The target is a putative pterin-4-alpha-carbinolamine dehydratase from Capsulimonas corticalis.

Target sequence: MISDRENLGMMISTVSFDAIKEGDSRMRYPTLTEAEIEEHLQRVPMWTRDGNMLVRTFQFKDFIQALQFVNQAAETAESINHHPDIDIRYNKVTFRLTTHDSGGLTIHDFELAAASDDFADTILG

Starting minibinder sequence: DEEGYEYVYDIEVDLPEDDENGKDIEIRIRPRKKSKKEEPKSFLEELNKLIKKALKYYLKKKKKQ

Here is the predicted structure of the unmutated complex.
């Protein structure tokens, strides 16, 4: 019926990765001011602000496109060491972005938002 | 820091058996700070495994239903 680690169509897995941090005196990126956030939001108009998070739900044609999007966005998130909350519900993908180590929004959140928009545009073409 | 500040991901995959056309598939991915004693795993490798399994489930439901 169900594999040892997978029950009733639900699967829980914990994955981890080691990101190589650059810089000897590494500093957290500063959180953006409210004015800076408003300015950057104009560059990503499909995203909304929810407290210290940027949120967007992408809608694709089907589950295959949604998975393609997440796979591409995950590669970018890994390369810039910036990792969103991701919810996939069939053809809909919700990203929630924040910089946990800084306690708010940073430029990295907006960089990933913009890259994700580009991936979605390419897929929906 | 001795505890490690690198992130890991908790991934939950919900593939309901009573899902007739594969439209109830849910995947939730949540970052958290890794504890010092957790072994790291490649996020992309683990995510790709889970995506492949979810896709296989979806295609099976679509073709057999």
């Amino acid at each position: 019926m169900i594999s040892d680690r997978e029950n009733l169509g639900m699967m829980i897995s914990t994955v981890s990765f080691d990101a190589i941090k650059e810089g000897d005196s590494r500093m957290r990126y500063p959180t953006l001011t409210e004015a800076e956030i408003e300015e950057h939001l104009q560059r990503v108009p499909m995203w909304t602000r929810d407290g210290n998070m940027l949120v967007r739900t992408f809608q694709f044609k089907d589950f295959i496109q949604a998975l393609q999007f997440v796979n591409q966005a995950a590669e970018t998130a890994e390369s810039i060491n910036h990792h969103p909350d991701i919810d996939i519900r069939y053809n809909k993908v919700t990203f929630r972005l924040t910089t946990h180590d800084s306690g708010g929004l940073t430029i990295h959140d907006f960089e990933l938002a913009a890259a994700s928009d580009d991936f979605a545009d390419t897929i929906l073409g | 820091d001795e505890e490690g500040y690198e992130y890991v991901y908790d991934i939950e995959v919900d593939l309901p058996e009573d899902d007739e056309n594969g439209k109830d598939i849910e995947i939730r991915i949540r970052p958290r700070k890794k504890s010092k004693k957790e072994e790291p795993k490649s996020f992309l490798e683990e995510l790709n495994k889970l995506i492949k399994k979810a896709l296989k489930y979806y295609l099976k439901k679509k073709k057999k239903q």

All structures and binding outcomes here are computational predictions, and none has been measured.

Is a design with binder mutations D10S, I25S and R30N worth synthesizing for tighter binding than the reference (the best design so far, here the start)?

Prediction: No, it probably binds far worse. No reliable complex emerges. In the reference, loop residue I25 rests on target F63 and strand residue R30 forms a salt bridge with target D87, while D10 has no steady contact. Losing both a hydrophobic contact and a charge pair could explain the result.

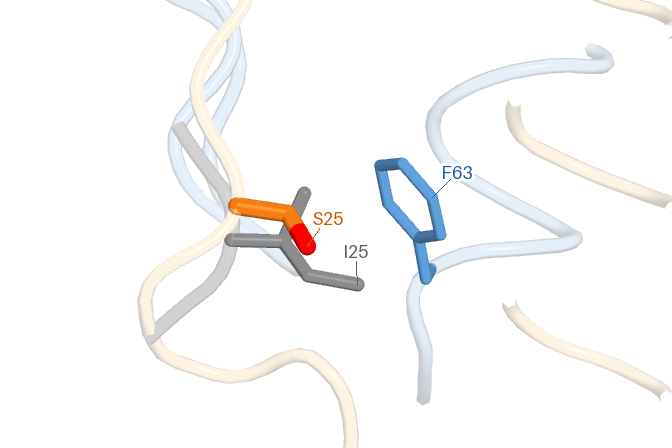
I25S near target F63, with the old side chain gray, the new one orange and target residues blue. In every panel, a dashed line is a polar contact in that particular model; the text follows the consensus of the predictions, so the two can differ.

Is predicted binding stronger or weaker with D14A, K41I and A54F?

Prediction: Weaker. Positions 14 and 41 at most graze the target. On the binder's second helix, F54 keeps alanine's contact with target F63 and adds target M11, but binder Y58 loses F63. The larger ring may crowd its neighbor.

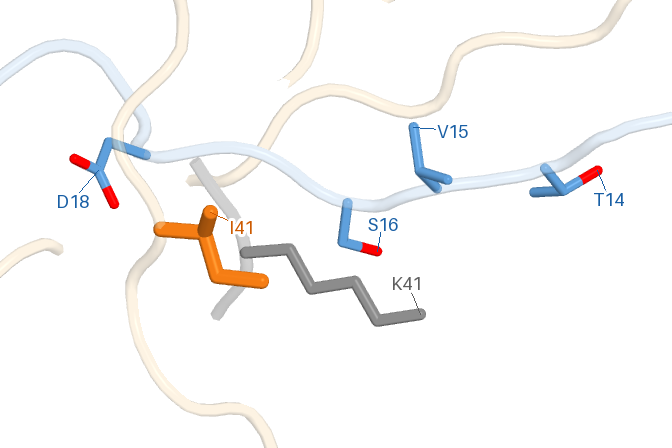
K41I near target T14, V15, S16 and D18.

Would I11L and E38H make the binder better?

Prediction: Probably not; it looks worse. L11, on the first strand, settles against target V15, which isoleucine only brushes. Loop residue H38 newly touches target S16 and hydrogen-bonds to target D18. Binder Y7 loses its hydrogen bond to target D101, but with other contacts gained, the decline has no clear explanation.

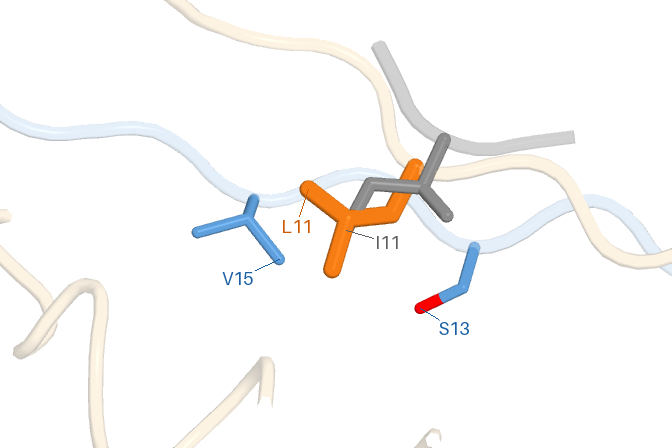
I11L near target S13 and V15.

Imagine the reference with P31R, R32Q and F43L. How would its affinity compare?

Prediction: Lower affinity. On the second strand, P31 sits against target P84 and D85, whereas arginine only skims D85. Position 32 stays unengaged. The binder shifts, and helix residue L43 keeps target A74 while reaching target E78. Losing proline's compact, rigid fit may outweigh that gain.

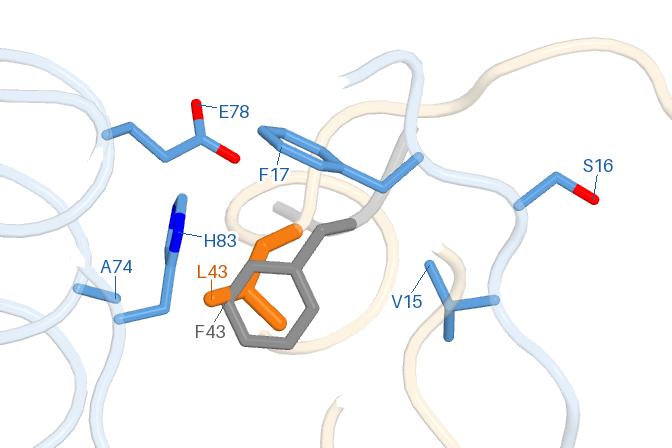
F43L near target V15, S16, F17, A74, E78 and H83.

Is the Y7V, N48Y design worth making for tighter binding?

Prediction: Probably not; binding looks unchanged. On the first strand, Y7 lies against target H100 and hydrogen-bonds to target D101. Valine does neither in the shifted pose. On the second helix, Y48 trades asparagine's faint contact with target N71 for a hydrogen bond to target E75, so loss and gain may cancel.

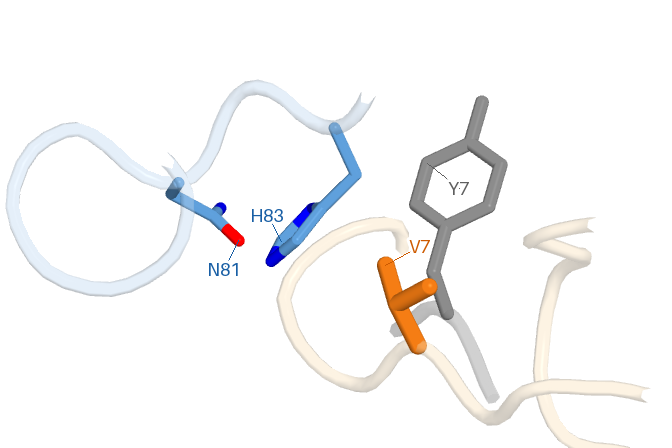
Y7V near target N81 and H83, with the old binder laid onto the new pose.

Stronger or weaker: which describes binding with E6R and P16I?

Prediction: Much weaker. The binder finds no dependable placement. Neither E6 in the first helix nor P16 in a loop steadily touches the target in the reference, so direct contacts do not explain this. Proline restricts the backbone and may help hold the binder's shape.

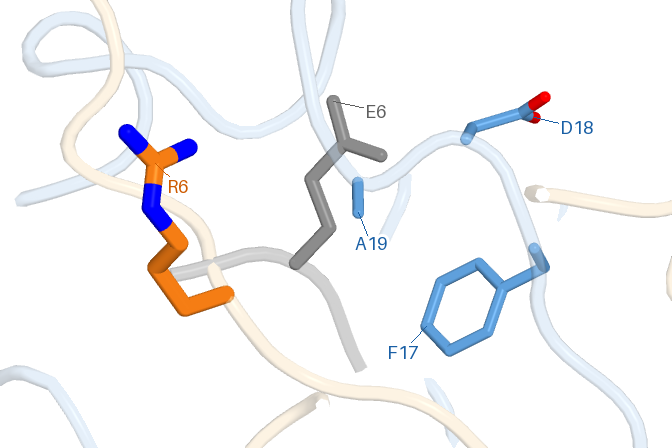
E6R near target F17, D18 and A19.

Would Y7R and Y9I improve the binder?

Prediction: Probably not; it looks unchanged. The first strand gives up its tyrosine contacts with target H83, H100 and D101. After a shift, both new side chains lie against target F17, and R7 pairs backbone to backbone with target S16. This strand seems to have an alternative resting place of similar value.

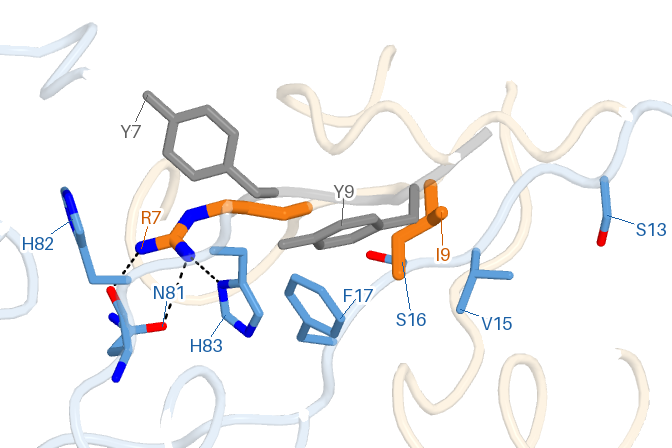
Y7R and Y9I near target S13, V15, S16, F17, N81, H82 and H83.

How would affinity compare if the reference carried I27A, K41R and F43Y?

Prediction: Roughly unchanged. A27, on the second strand, keeps both its packing and its backbone hydrogen bond with target I88, suggesting that a small side chain can serve here. R41 loses lysine's faint touch on target F17. Y43 retains target A74 and adds target H83 as the binder moves.

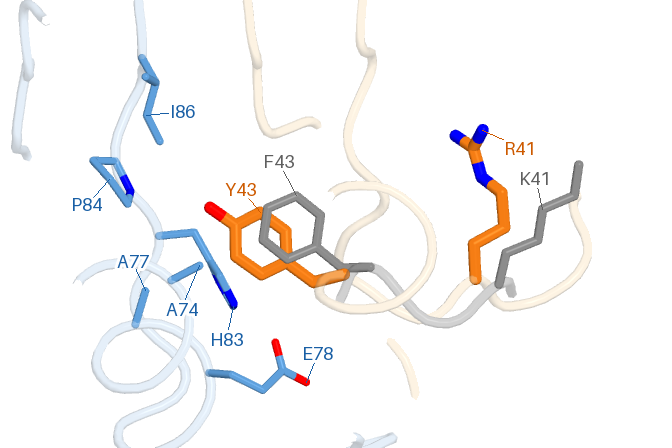
F43Y and K41R near target A74, A77, E78, H83, P84 and I86, with the old binder laid onto the new pose.

Is a design with Y5K, K23E and I51M worth synthesizing for tighter binding?

Prediction: Yes, likely worth it. On the second helix, I51 touches target L67, while the longer, flexible methionine also reaches target V70 and N71 in a shifted pose. That broader packing may help, although no mutation is tested alone. Loop residue E23 rests on target Y90 as lysine does, K5 loses tyrosine's slight contact with target R28, and binder Y58 loses its hydrogen bond to target Y90. This design becomes the reference.

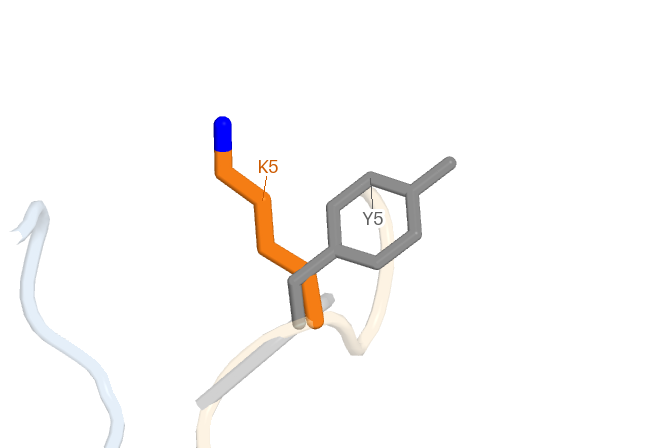
Y5K with the old binder laid onto the new pose and no target residue close enough to draw.

Do R28K, F43T and M51Q make binding stronger or weaker?

Prediction: Neither; about equal. K28, like arginine, only grazes the target strand. T43 exchanges packing on target A74, E78 and H83 for a hydrogen bond to E78. Q51 keeps target L67, loses target V70 and hydrogen-bonds to target N71. Polar contacts apparently can replace some packing along this helix.

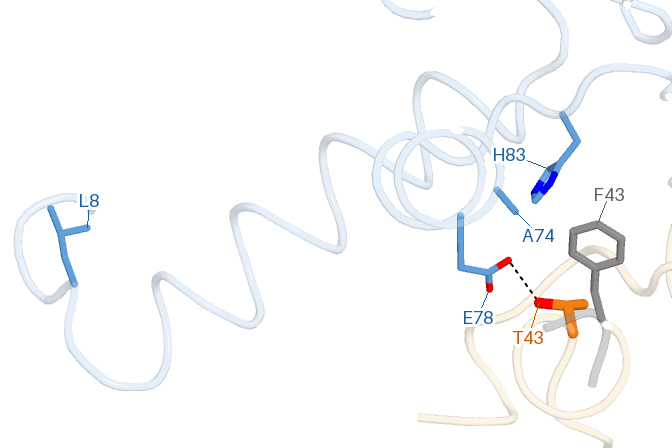
F43T near target L8, A74, E78 and H83.

Would D1S and G4D make the binder better?

Prediction: Probably, yes. The pose shifts, but neither position steadily touches the target before or after, so their contacts offer no explanation. Aspartate near a helix's start can stabilize it, which is one possibility for D4. Both mutations are carried into the new reference.

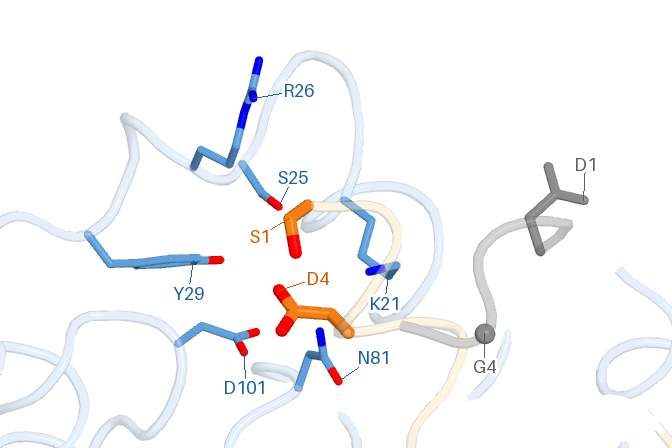
D1S and G4D near target K21, S25, R26, Y29, N81 and D101, with the old binder laid onto the new pose.

Picture the reference with E2D, E20P and G22P. How would its affinity compare?

Prediction: Much lower. Positions 2 and 20 stay off the target, and position 22 still just brushes target Y90. The binder shifts, its first strand gaining contacts with target V15, S16 and F17. Two prolines may strain the loop leading into the second strand, especially where one replaces flexible glycine.

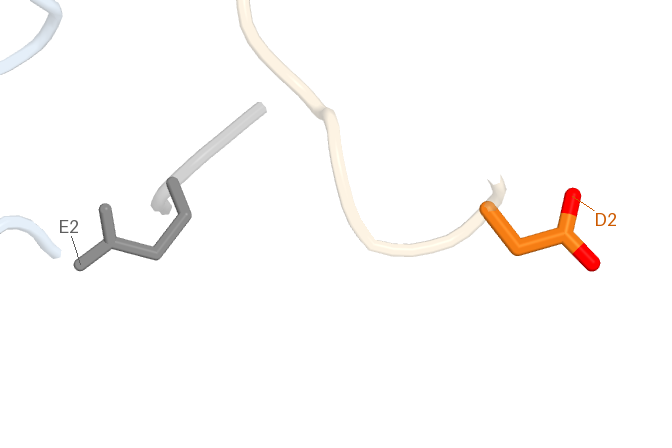
E2D with the old binder laid onto the new pose and no target residue close enough to draw.

Is the E3N, I25D, I27T design worth making for tighter binding?

Prediction: No, it probably binds far worse. No convincing pose is found. In the reference, E3 has no steady contact, but both isoleucines cover target F63 and I27 also meets target I88. Polar replacements, particularly charged aspartate, would suit this hydrophobic patch poorly.

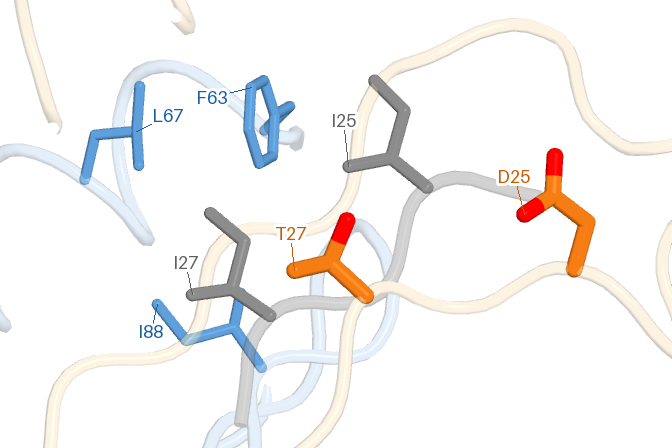
I27T and I25D near target F63, L67 and I88, with the variant laid onto the earlier design's pose.

Which word fits binding with Y9G, E23R and A54M, stronger or weaker?

Prediction: Weaker, by a wide margin. G9 loses tyrosine's packing and hydrogen bond with target H83, and glycine may also loosen the strand. R23 stays on target Y90 and M54 on target F63, but the binder moves: its M51 leaves target N71 and its L55 leaves target L67. As with phenylalanine, bulk at 54 may disturb the helix's fit.

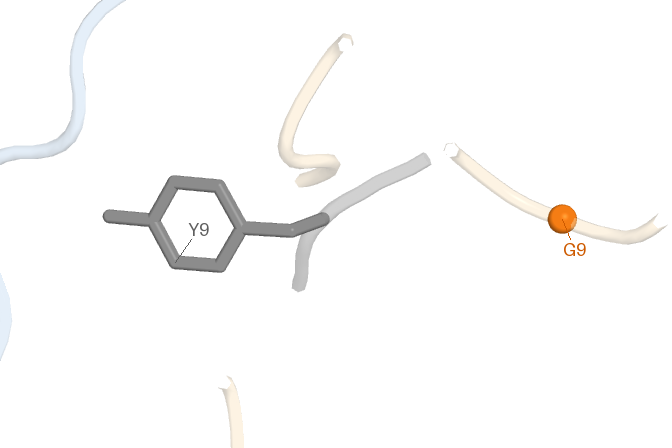
Y9G with the old binder laid onto the new pose and no target residue close enough to draw.

Would I25F, E26I and S42K improve the binder?

Prediction: Probably not; it looks far worse. F25 keeps target F63 and the backbone bond to target Y90, I26 still lies against target R89, and loop position 42 stays unengaged. The pose shifts, bringing binder R28 near the like charge of target R89. Repulsion or an awkward fit of the ring could contribute, but the contacts hardly explain so large a drop.

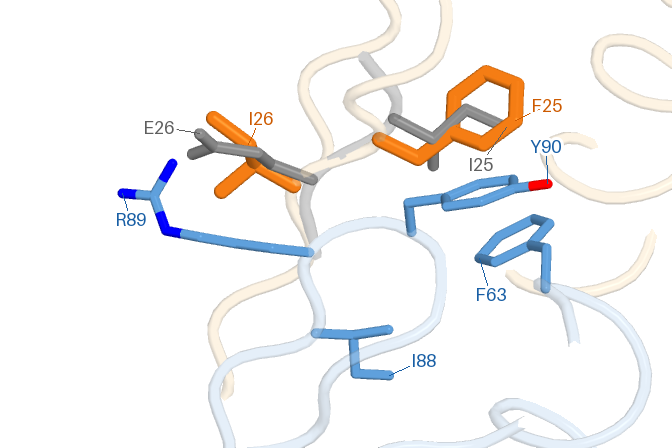
I25F and E26I near target F63, I88, R89 and Y90.

How would a design with Y9W, I29Q and F43L compare in affinity with the reference?

Prediction: Far lower. W9 trades target H83 for target P84, D85 and H100. Q29, on the second strand, keeps target I86 and adds a hydrogen bond to the backbone of target P84. L43 retains only target H83, and binder R30 loses contacts with target D85 and I86. Thinner packing and a polar group beside hydrophobic I86 are plausible costs.

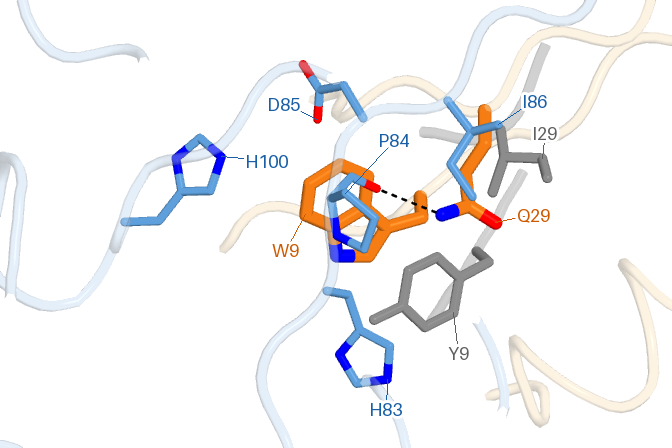
I29Q and Y9W near target H83, P84, D85, I86 and H100.

Is a design with E3K, P40N and E45D worth synthesizing for tighter binding?

Prediction: Probably not; binding looks unchanged. Although the pose shifts, these helix and loop positions have no lasting target contact in either design, which may explain the tolerance.

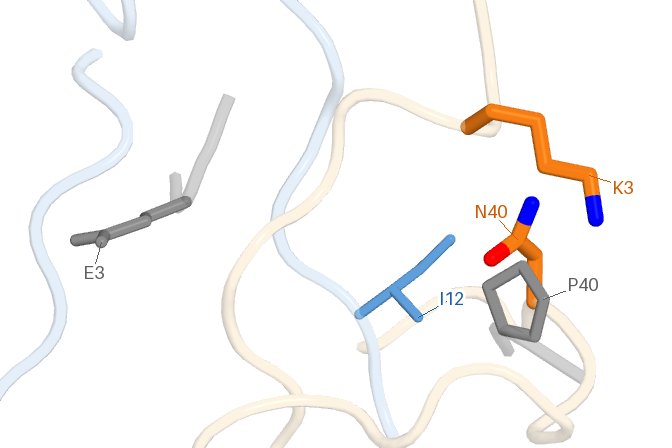
P40N and E3K near target I12, with the old binder laid onto the new pose.

Is binding stronger or weaker with I29M and K49L?

Prediction: Weaker. M29 preserves isoleucine's packing and backbone bond with target I86, and helix position 49 stays off the target. The binder shifts and its Y9 gains a hydrogen bond to the backbone of target P84. These contacts leave the decline unexplained.

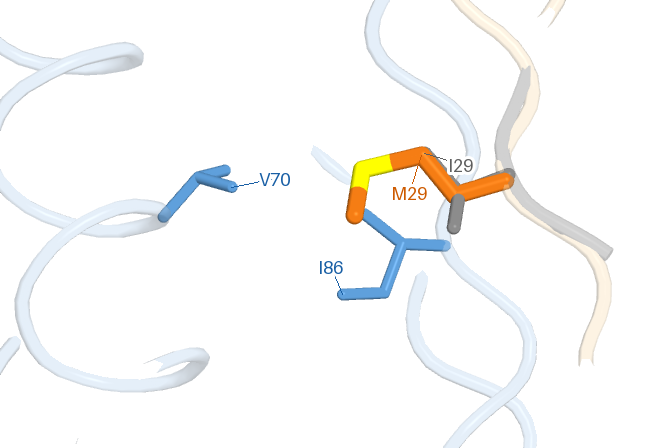
I29M near target V70 and I86.

Would E26K, I29M and K41Q make the binder better?

Prediction: Probably, yes. K26 lies against target R89 as glutamate does, despite the like charges. M29 keeps the backbone bond with target I86 but loses the packing, and Q41 stays unengaged. As the pose shifts, binder R28 gains a salt bridge with target D85 and packs against target D87, while binder R30 loses its bridge to D87. This rearrangement may help. Since I29M also appears in a weaker design, it cannot be credited alone. All three mutations are kept.

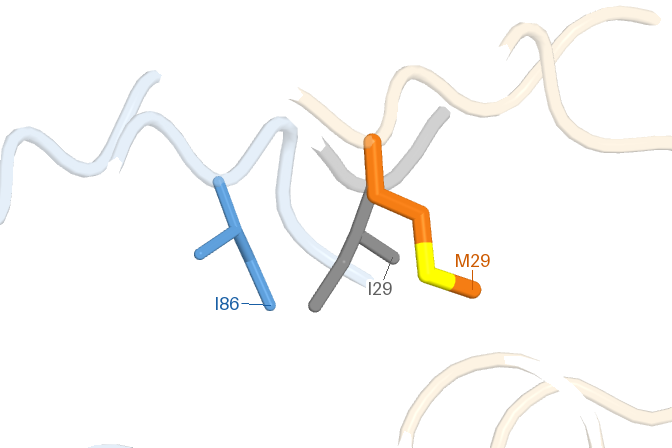
I29M near target I86.

This last design is the best overall, predicted to bind far better than the start, with a confidently modelled interface. It carries D1S, G4D, Y5K, K23E, E26K, I29M, K41Q and I51M.

Final sequence: SEEDKEYVYDIEVDLPEDDENGEDIKIRMRPRKKSKKEEPQSFLEELNKLMKKALKYYLKKKKKQ

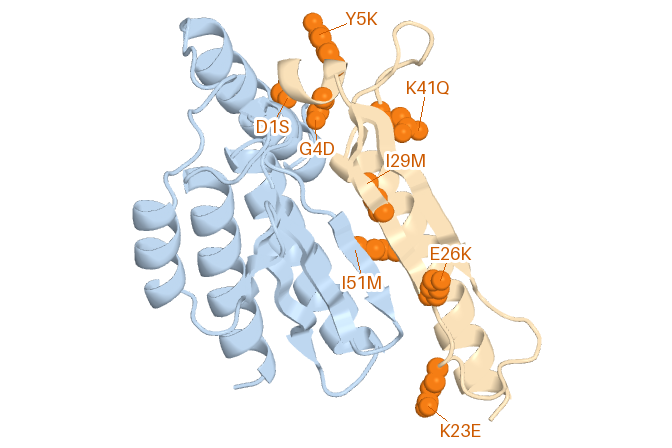
The final complex, with the target pale blue, the binder pale orange and side chains that differ from the start as orange spheres.

The predictions favor a binder whose residues 25, 27 and 29 pair through their backbones with target Y90, I88 and I86. They favor isoleucine at 25 against target F63, nonpolar side chains at 27 and 29, arginine at 28 facing target D85 and D87, and proline at 31 against target P84.

Alongside, the favored helix covers the target's hydrophobic face with F43, L44, L47, M51, L55 and Y58, keeping a small alanine at 54 beside target F63. Hydrogen-bonding replacements at 43 and 51 appear tolerable. Binder Y7 and Y9 hydrogen-bond to target D101 and H83, though this strand can settle elsewhere.

The predictions argue against replacing binder I25 or P16, enlarging A54, putting glycine or tryptophan at 9, or adding prolines at 20 and 22. Each warning comes from designs with several mutations, so individual blame remains uncertain.